Student: Which surface of polyhydroxyalkanoic acid synthase does this nanobody cover?
Target: MSSIDIRHDHSRTPAQARAAIEDAARKLTDRYGIASHWEGDTLRIARAGVDGAINLLPQQVQVTAELGFLLSAMQPMVESEIRRLLAEKLA
Starting nanobody: QVQLQESGGGLVQAGGSLRLSCAASGRTSGIIFMGWFRQAPGKEREFVAAVIVEDGYTYNADSVKGRFTISRDNAKNTVSLQMNSLKPEDTAVYYCAALRFDRAAGEFYGYWGQGTQVTVSS

Modelled complex:
Amino acid sequence: MSSIDIRHDHSRTPAQARAAIEDAARKLTDRYGIASHWEGDTLRIARAGVDGAINLLPQQVQVTAELGFLLSAMQPMVESEIRRLLAEKLA
Amino acid sequence: QVQLQESGGGLVQAGGSLRLSCAASGRTSGIIFMGWFRQAPGKEREFVAAVIVEDGYTYNADSVKGRFTISRDNAKNTVSLQMNSLKPEDTAVYYCAALRFDRAAGEFYGYWGQGTQVTVSS
């Protein structure tokens, strides 16, 4: 088992940051069928095997995920893709 | 449910080139990325290169940047790794890997090939 915890600073307003994350979530749903839902300022990815969350913090977005044992070797690639998408959405 | 088959491994002299190929078959819809990992004797499996299916974006580990190029043929569900300027340190078993999200199951699945040996002699 492995865990991801990525923090990305930004200079956007809370509303702008939330909108960017909603856009990313919509693309994941459209492309792959990956569902998500908000719990306050946290966007949760709802499925078995991966427990992922995107937390909206002041001037920062935090992405956390727990990867099951079979996926743990892929963690460096998954982290790289998360960082790229955060940089694109919250530049 | 996804089968990954590597080919193209072998013995090559330092400074030489080799091209690996990996074909994906089975339930390939929902693949998020395909890529290559390697494992040298006595070491942990390490990331080499990957391509994101959605937009073709590629990643390379620092140790191979500038020397290895990953490419993907969407029509054939095939990824290739062009390895140039090979060094003895590149000697490893190279594994094809894929990450897939299954809409029906609502789960992420990781898949690994059997591996292909690359040996770089000095």

Tutor: Mainly two helical stretches, around the target's Y32 and from L71 to R84, plus nearby loop and strand residues, numbering each chain sequentially. All structures and outcomes here are computed, with no experimental test behind them.

Student: Does D55->Q + E107->D reduce the binder's affinity?

Tutor: Yes, predicted affinity falls sharply. CDR2's D55 forms a salt bridge with the target's R84, which neutral glutamine cannot keep, and CDR3's E107 rests against the target's A48. The variant has no reliable placement, and neither edit can be blamed alone.

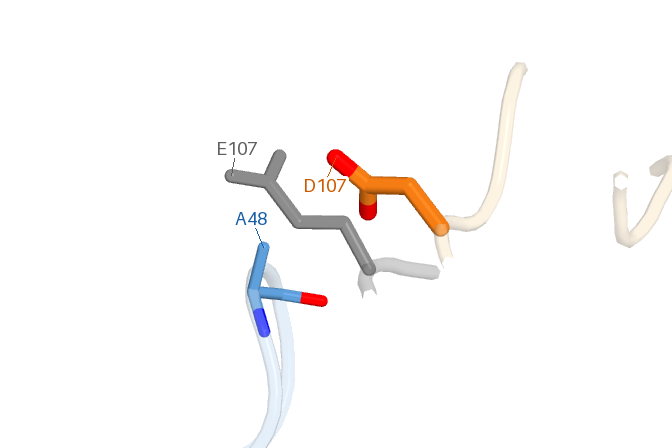
E107->D beside the target's A48, with the old side chain gray, the new one orange and target residues blue. The close-ups each come from a single predicted structure, whose polar contacts are dashed; the text follows the consensus of the predictions, so the two can differ.

Student: How would you describe the impact of G106->P + G110->E?

Tutor: Strongly negative, most likely. These CDR3 glycines graze the target, G106 at R47 and G110 at L71 and M74. No dependable complex emerges; proline may constrain the loop, or glutamate may suit its greasy neighbors poorly.

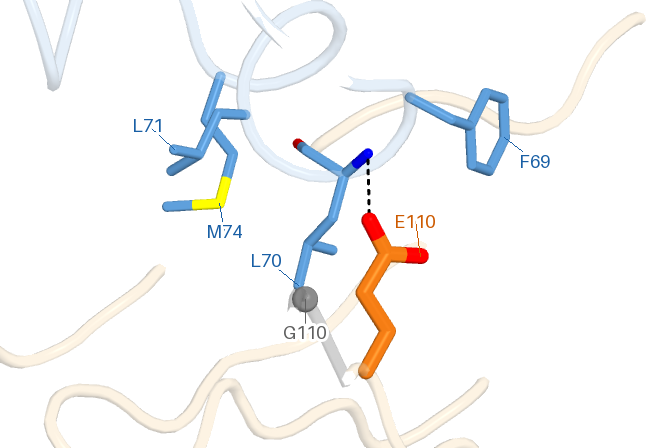
G110->E with the target's F69, L70, L71 and M74.

Student: What is the expected outcome of E54->Y?

Tutor: Probably improved binding, so this becomes the baseline. Both side chains at this CDR2 position lie against the target's R31, but a ring may offer the arginine a broader resting surface.

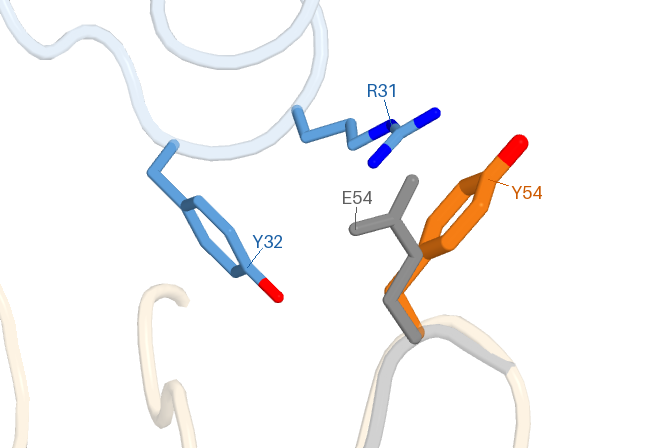
E54->Y near the target's R31 and Y32.

Student: Will F33->S + Y59->A let the binder engage more strongly?

Tutor: No, far less strongly, by prediction. CDR1's F33 covers the target's M74 and M77, while Y59 in CDR2 touches the target's M77 and hydrogen-bonds to E81, R84 and the S80 backbone. The small replacements only skim M77 and S80, presumably leaving the helix poorly covered.

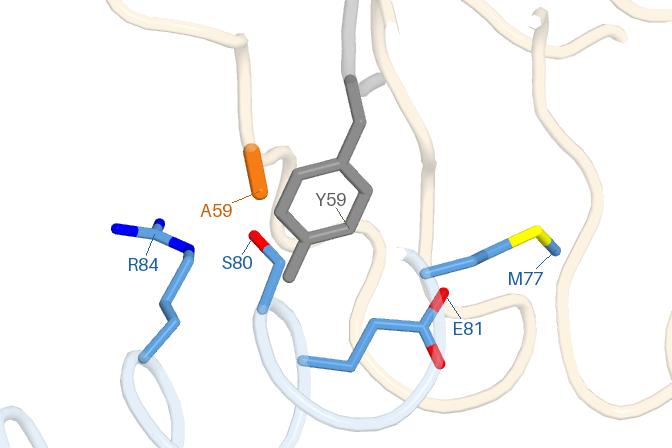
Y59->A with the target's M77, S80, E81 and R84.

Student: Would I32->W disrupt binding?

Tutor: Yes, modelled binding weakens. In CDR1, tryptophan keeps isoleucine's contact with the target's Y32 and adds V78 and E81. However, the binder's A50 leaves the target's M77, and its R103 loses a hydrogen bond to the target's Y32 backbone. The bulk may displace neighbors.

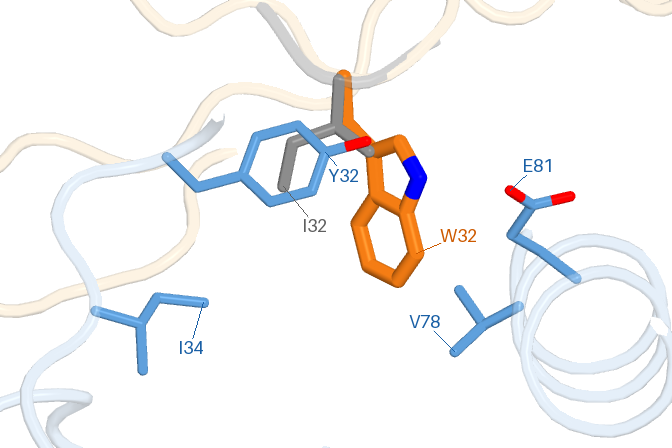
I32->W among the target's Y32, I34, V78 and E81.

Student: Does I32->V reduce affinity?

Tutor: Yes, predicted affinity decreases. Valine still meets the target's Y32, but the binder's R103 loses its hold on that residue. With larger and smaller replacements both behind, isoleucine seems a close fit.

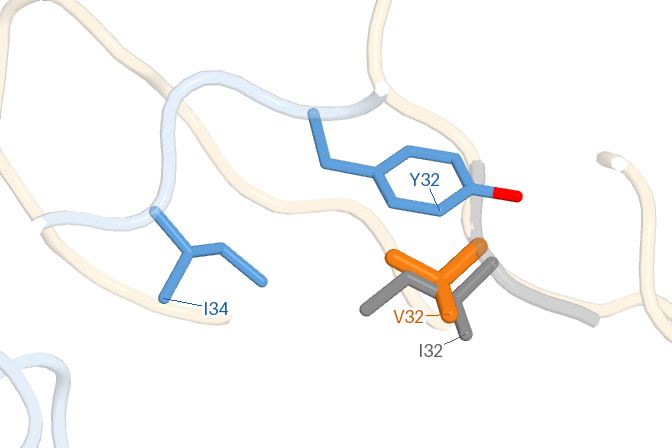
I32->V beside the target's Y32 and I34.

Student: How would you describe the impact of F108->W?

Tutor: Negative, most likely. This CDR3 position still touches the target's I34 and V50 and gains a backbone hydrogen bond with A48, while the binder's R103 again loses its bond to Y32. Perhaps the larger ring shifts the loop.

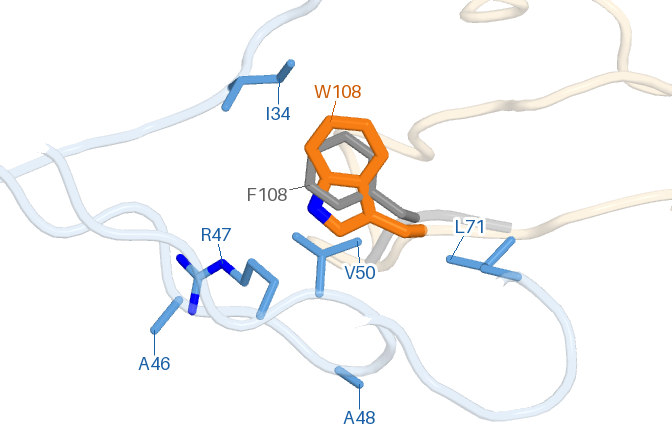
F108->W with the target's I34, A46, R47, A48, V50 and L71.

Student: What is the expected outcome of I52->V + D55->N?

Tutor: Probably much diminished binding. In CDR2, valine keeps isoleucine's contact with the target's E81 but loses M77, and asparagine gives up the salt bridge to the target's R84. The missing charge is plausibly costly, though the edits are not separated.

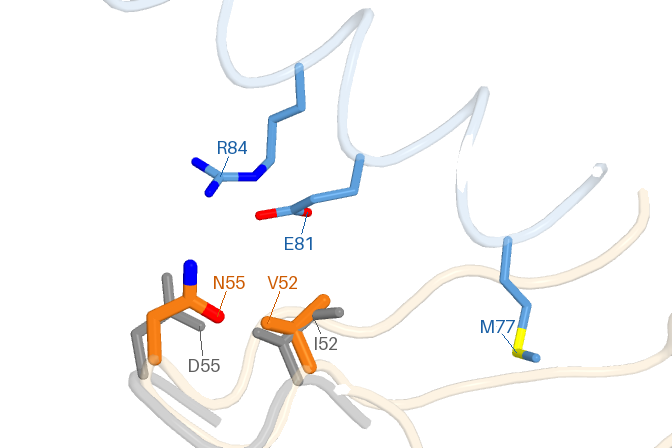
I52->V + D55->N near the target's M77, E81 and R84.

Student: Will I52->P + Y57->M + L99->M let the binder engage more strongly?

Tutor: No, predicted engagement is far weaker. In the baseline, I52 meets the target's M77 and E81, CDR2's Y57 meets R84, and CDR3's L99 meets L71 and M74. Proline could distort CDR2, but the variant's position is too uncertain to tell.

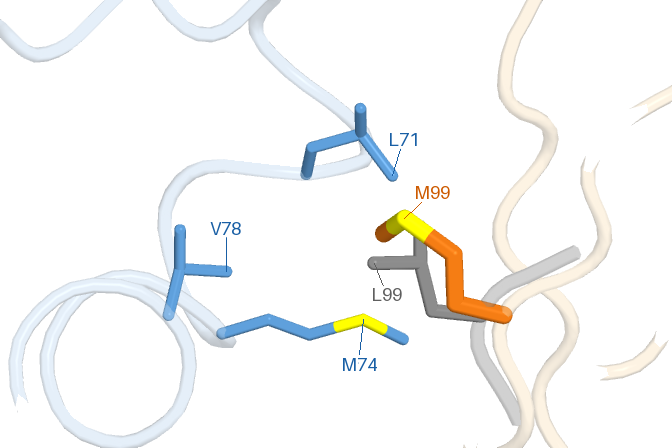
L99->M, laid onto the earlier design's pose, with the target's L71, M74 and V78.

Student: Would Y59->F + G106->E disrupt binding?

Tutor: No, they enhance predicted binding, and both carry forward. F59 loses the tyrosine's hydrogen bonds yet lies along the target's M77, S80, E81 and R84, suggesting the ring matters more than the hydroxyl. E106 only brushes the target's R47, which the binder's F101 and F108 now contact. Either edit could supply the gain. The binder's R103 also loses its bond to Y32, so that bond appears dispensable.

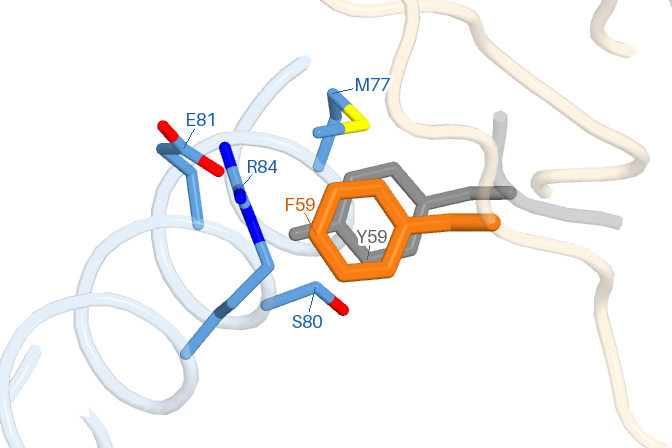
Y59->F with the target's M77, S80, E81 and R84.

Student: Does Y57->W reduce affinity?

Tutor: Yes, predicted affinity drops steeply. Either ring leans on the target's R84, so the contacts do not explain the loss.

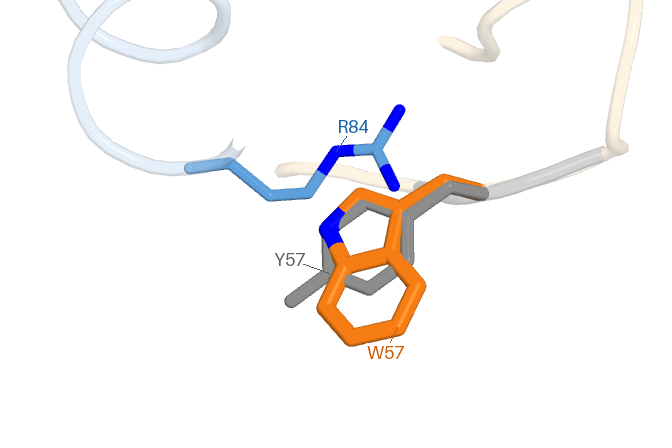
Y57->W beside the target's R84.

Student: How would you describe the impact of R103->Y?

Tutor: Negative, most likely. This CDR3 arginine spans the target's Y32 and G33, whereas tyrosine keeps only G33. A long, flexible side chain may follow this helix end better.

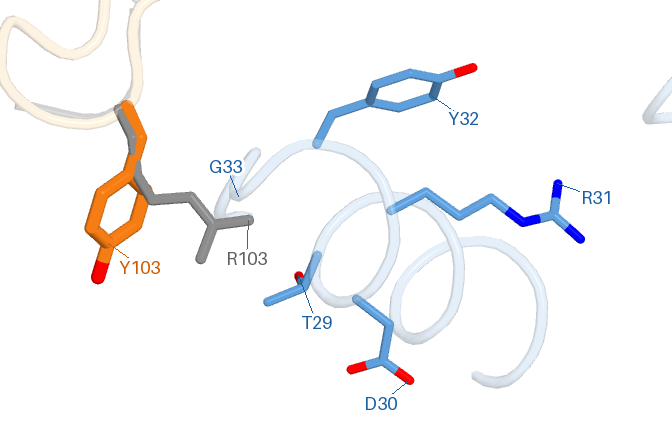
R103->Y along the target's T29 through G33.

Student: What is the expected outcome of I31->L + Y57->M + R103->K?

Tutor: Probably greatly diminished binding. In the baseline, CDR1's I31 grazes the target's Y32, Y57 meets the target's R84, and R103 covers the target's Y32 and G33. The variant cannot be placed with confidence, leaving the cause open.

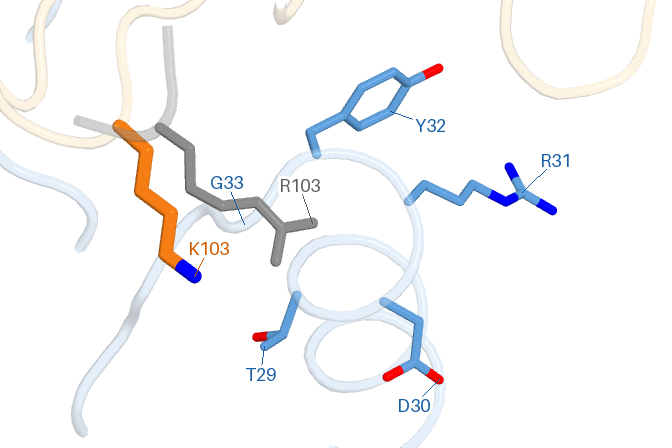
R103->K along the target's T29 through G33.

Student: Will I52->V + A98->V + G110->V let the binder engage more strongly?

Tutor: Yes, more strongly in the prediction, and all three join the baseline. V110 settles against the target's L71 and M74, which glycine only skimmed. V52 loosens its contact with the target's E81, and CDR3's V98 has no lasting contact where alanine brushed M74. Better hydrophobic filling at 110 is a plausible reason, though it is not isolated.

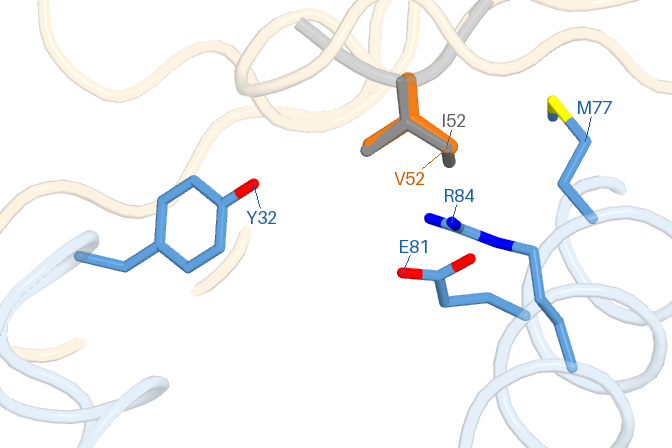
I52->V with the target's Y32, M77, E81 and R84.

Student: Would F33->A disrupt binding?

Tutor: Yes, modelled binding is severely disrupted. The ring reaches the target's M77, V78 and E81; alanine retains only M77. The binder's F37, F47 and L99 also lose methionine contacts, suggesting F33 supports a whole hydrophobic cluster.

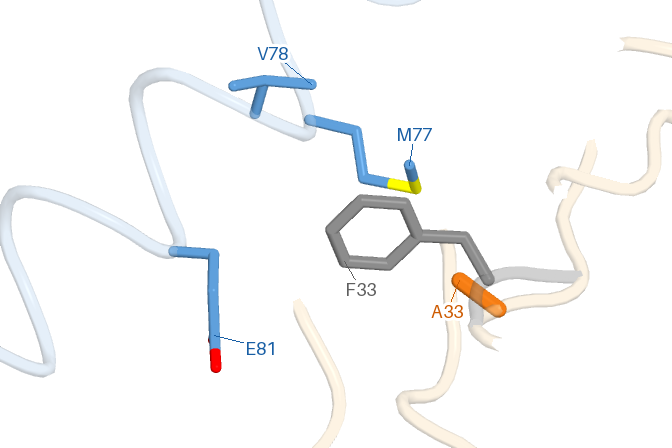
F33->A facing the target's M77, V78 and E81.

Student: Does Y54->D + R103->Y + F108->Y reduce affinity?

Tutor: Yes, predicted affinity falls greatly, despite a new salt bridge from D54 to the target's R31. Y103 moves a backbone hydrogen bond from the target's D30 to R31 and leaves Y32 and G33. Y108 loses the target's I34 and V50, and the binder's F101 loses G33 and I34. The lost packing may outweigh the charge pair.

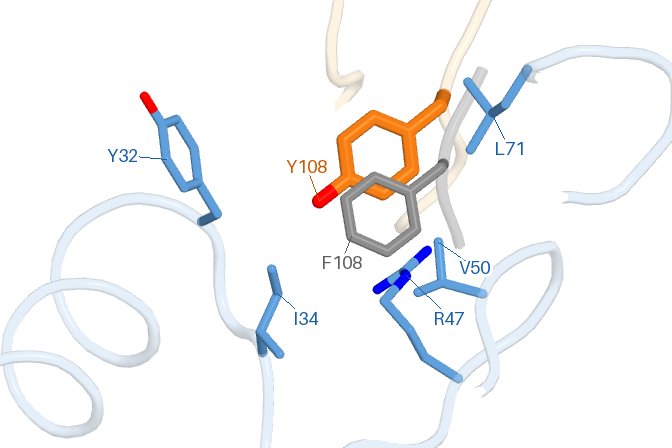
F108->Y with the target's Y32, I34, R47, V50 and L71.

Student: Which design comes out best?

Tutor: The one carrying I52->V + E54->Y + Y59->F + A98->V + G106->E + G110->V, predicted to bind far better than the start.
Its sequence: QVQLQESGGGLVQAGGSLRLSCAASGRTSGIIFMGWFRQAPGKEREFVAAVVVYDGYTFNADSVKGRFTISRDNAKNTVSLQMNSLKPEDTAVYYCAVLRFDRAAEEFYVYWGQGTQVTVSS

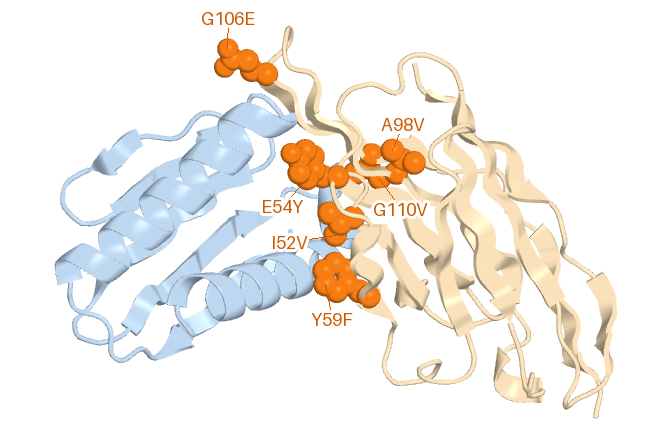
The final complex, with the target pale blue, the binder pale orange and side chains that differ from the start as orange spheres.

Student: What does this target want from a binder?

Tutor: The predictions favor hydrophobic cover over its L71, M74 and M77, supplied by the binder's F33, L99 and V110 and framework F37, F47 and W112, with F59 further along the helix. The target's arginines suit rings and acids: Y54 at R31, D55 and Y57 at R84, and F101, F108 and E106 at R47, where E106 forms a salt bridge in the final model. Around the target's Y32, the binder's I32 and R103 are preferred.

The predictions argue against shrinking the binder's F33, resizing I32, putting tryptophan at 57 or 108, or putting tyrosine at 103. Introducing loop prolines or neutralizing D55 also looks risky, though those edits appear only in combinations.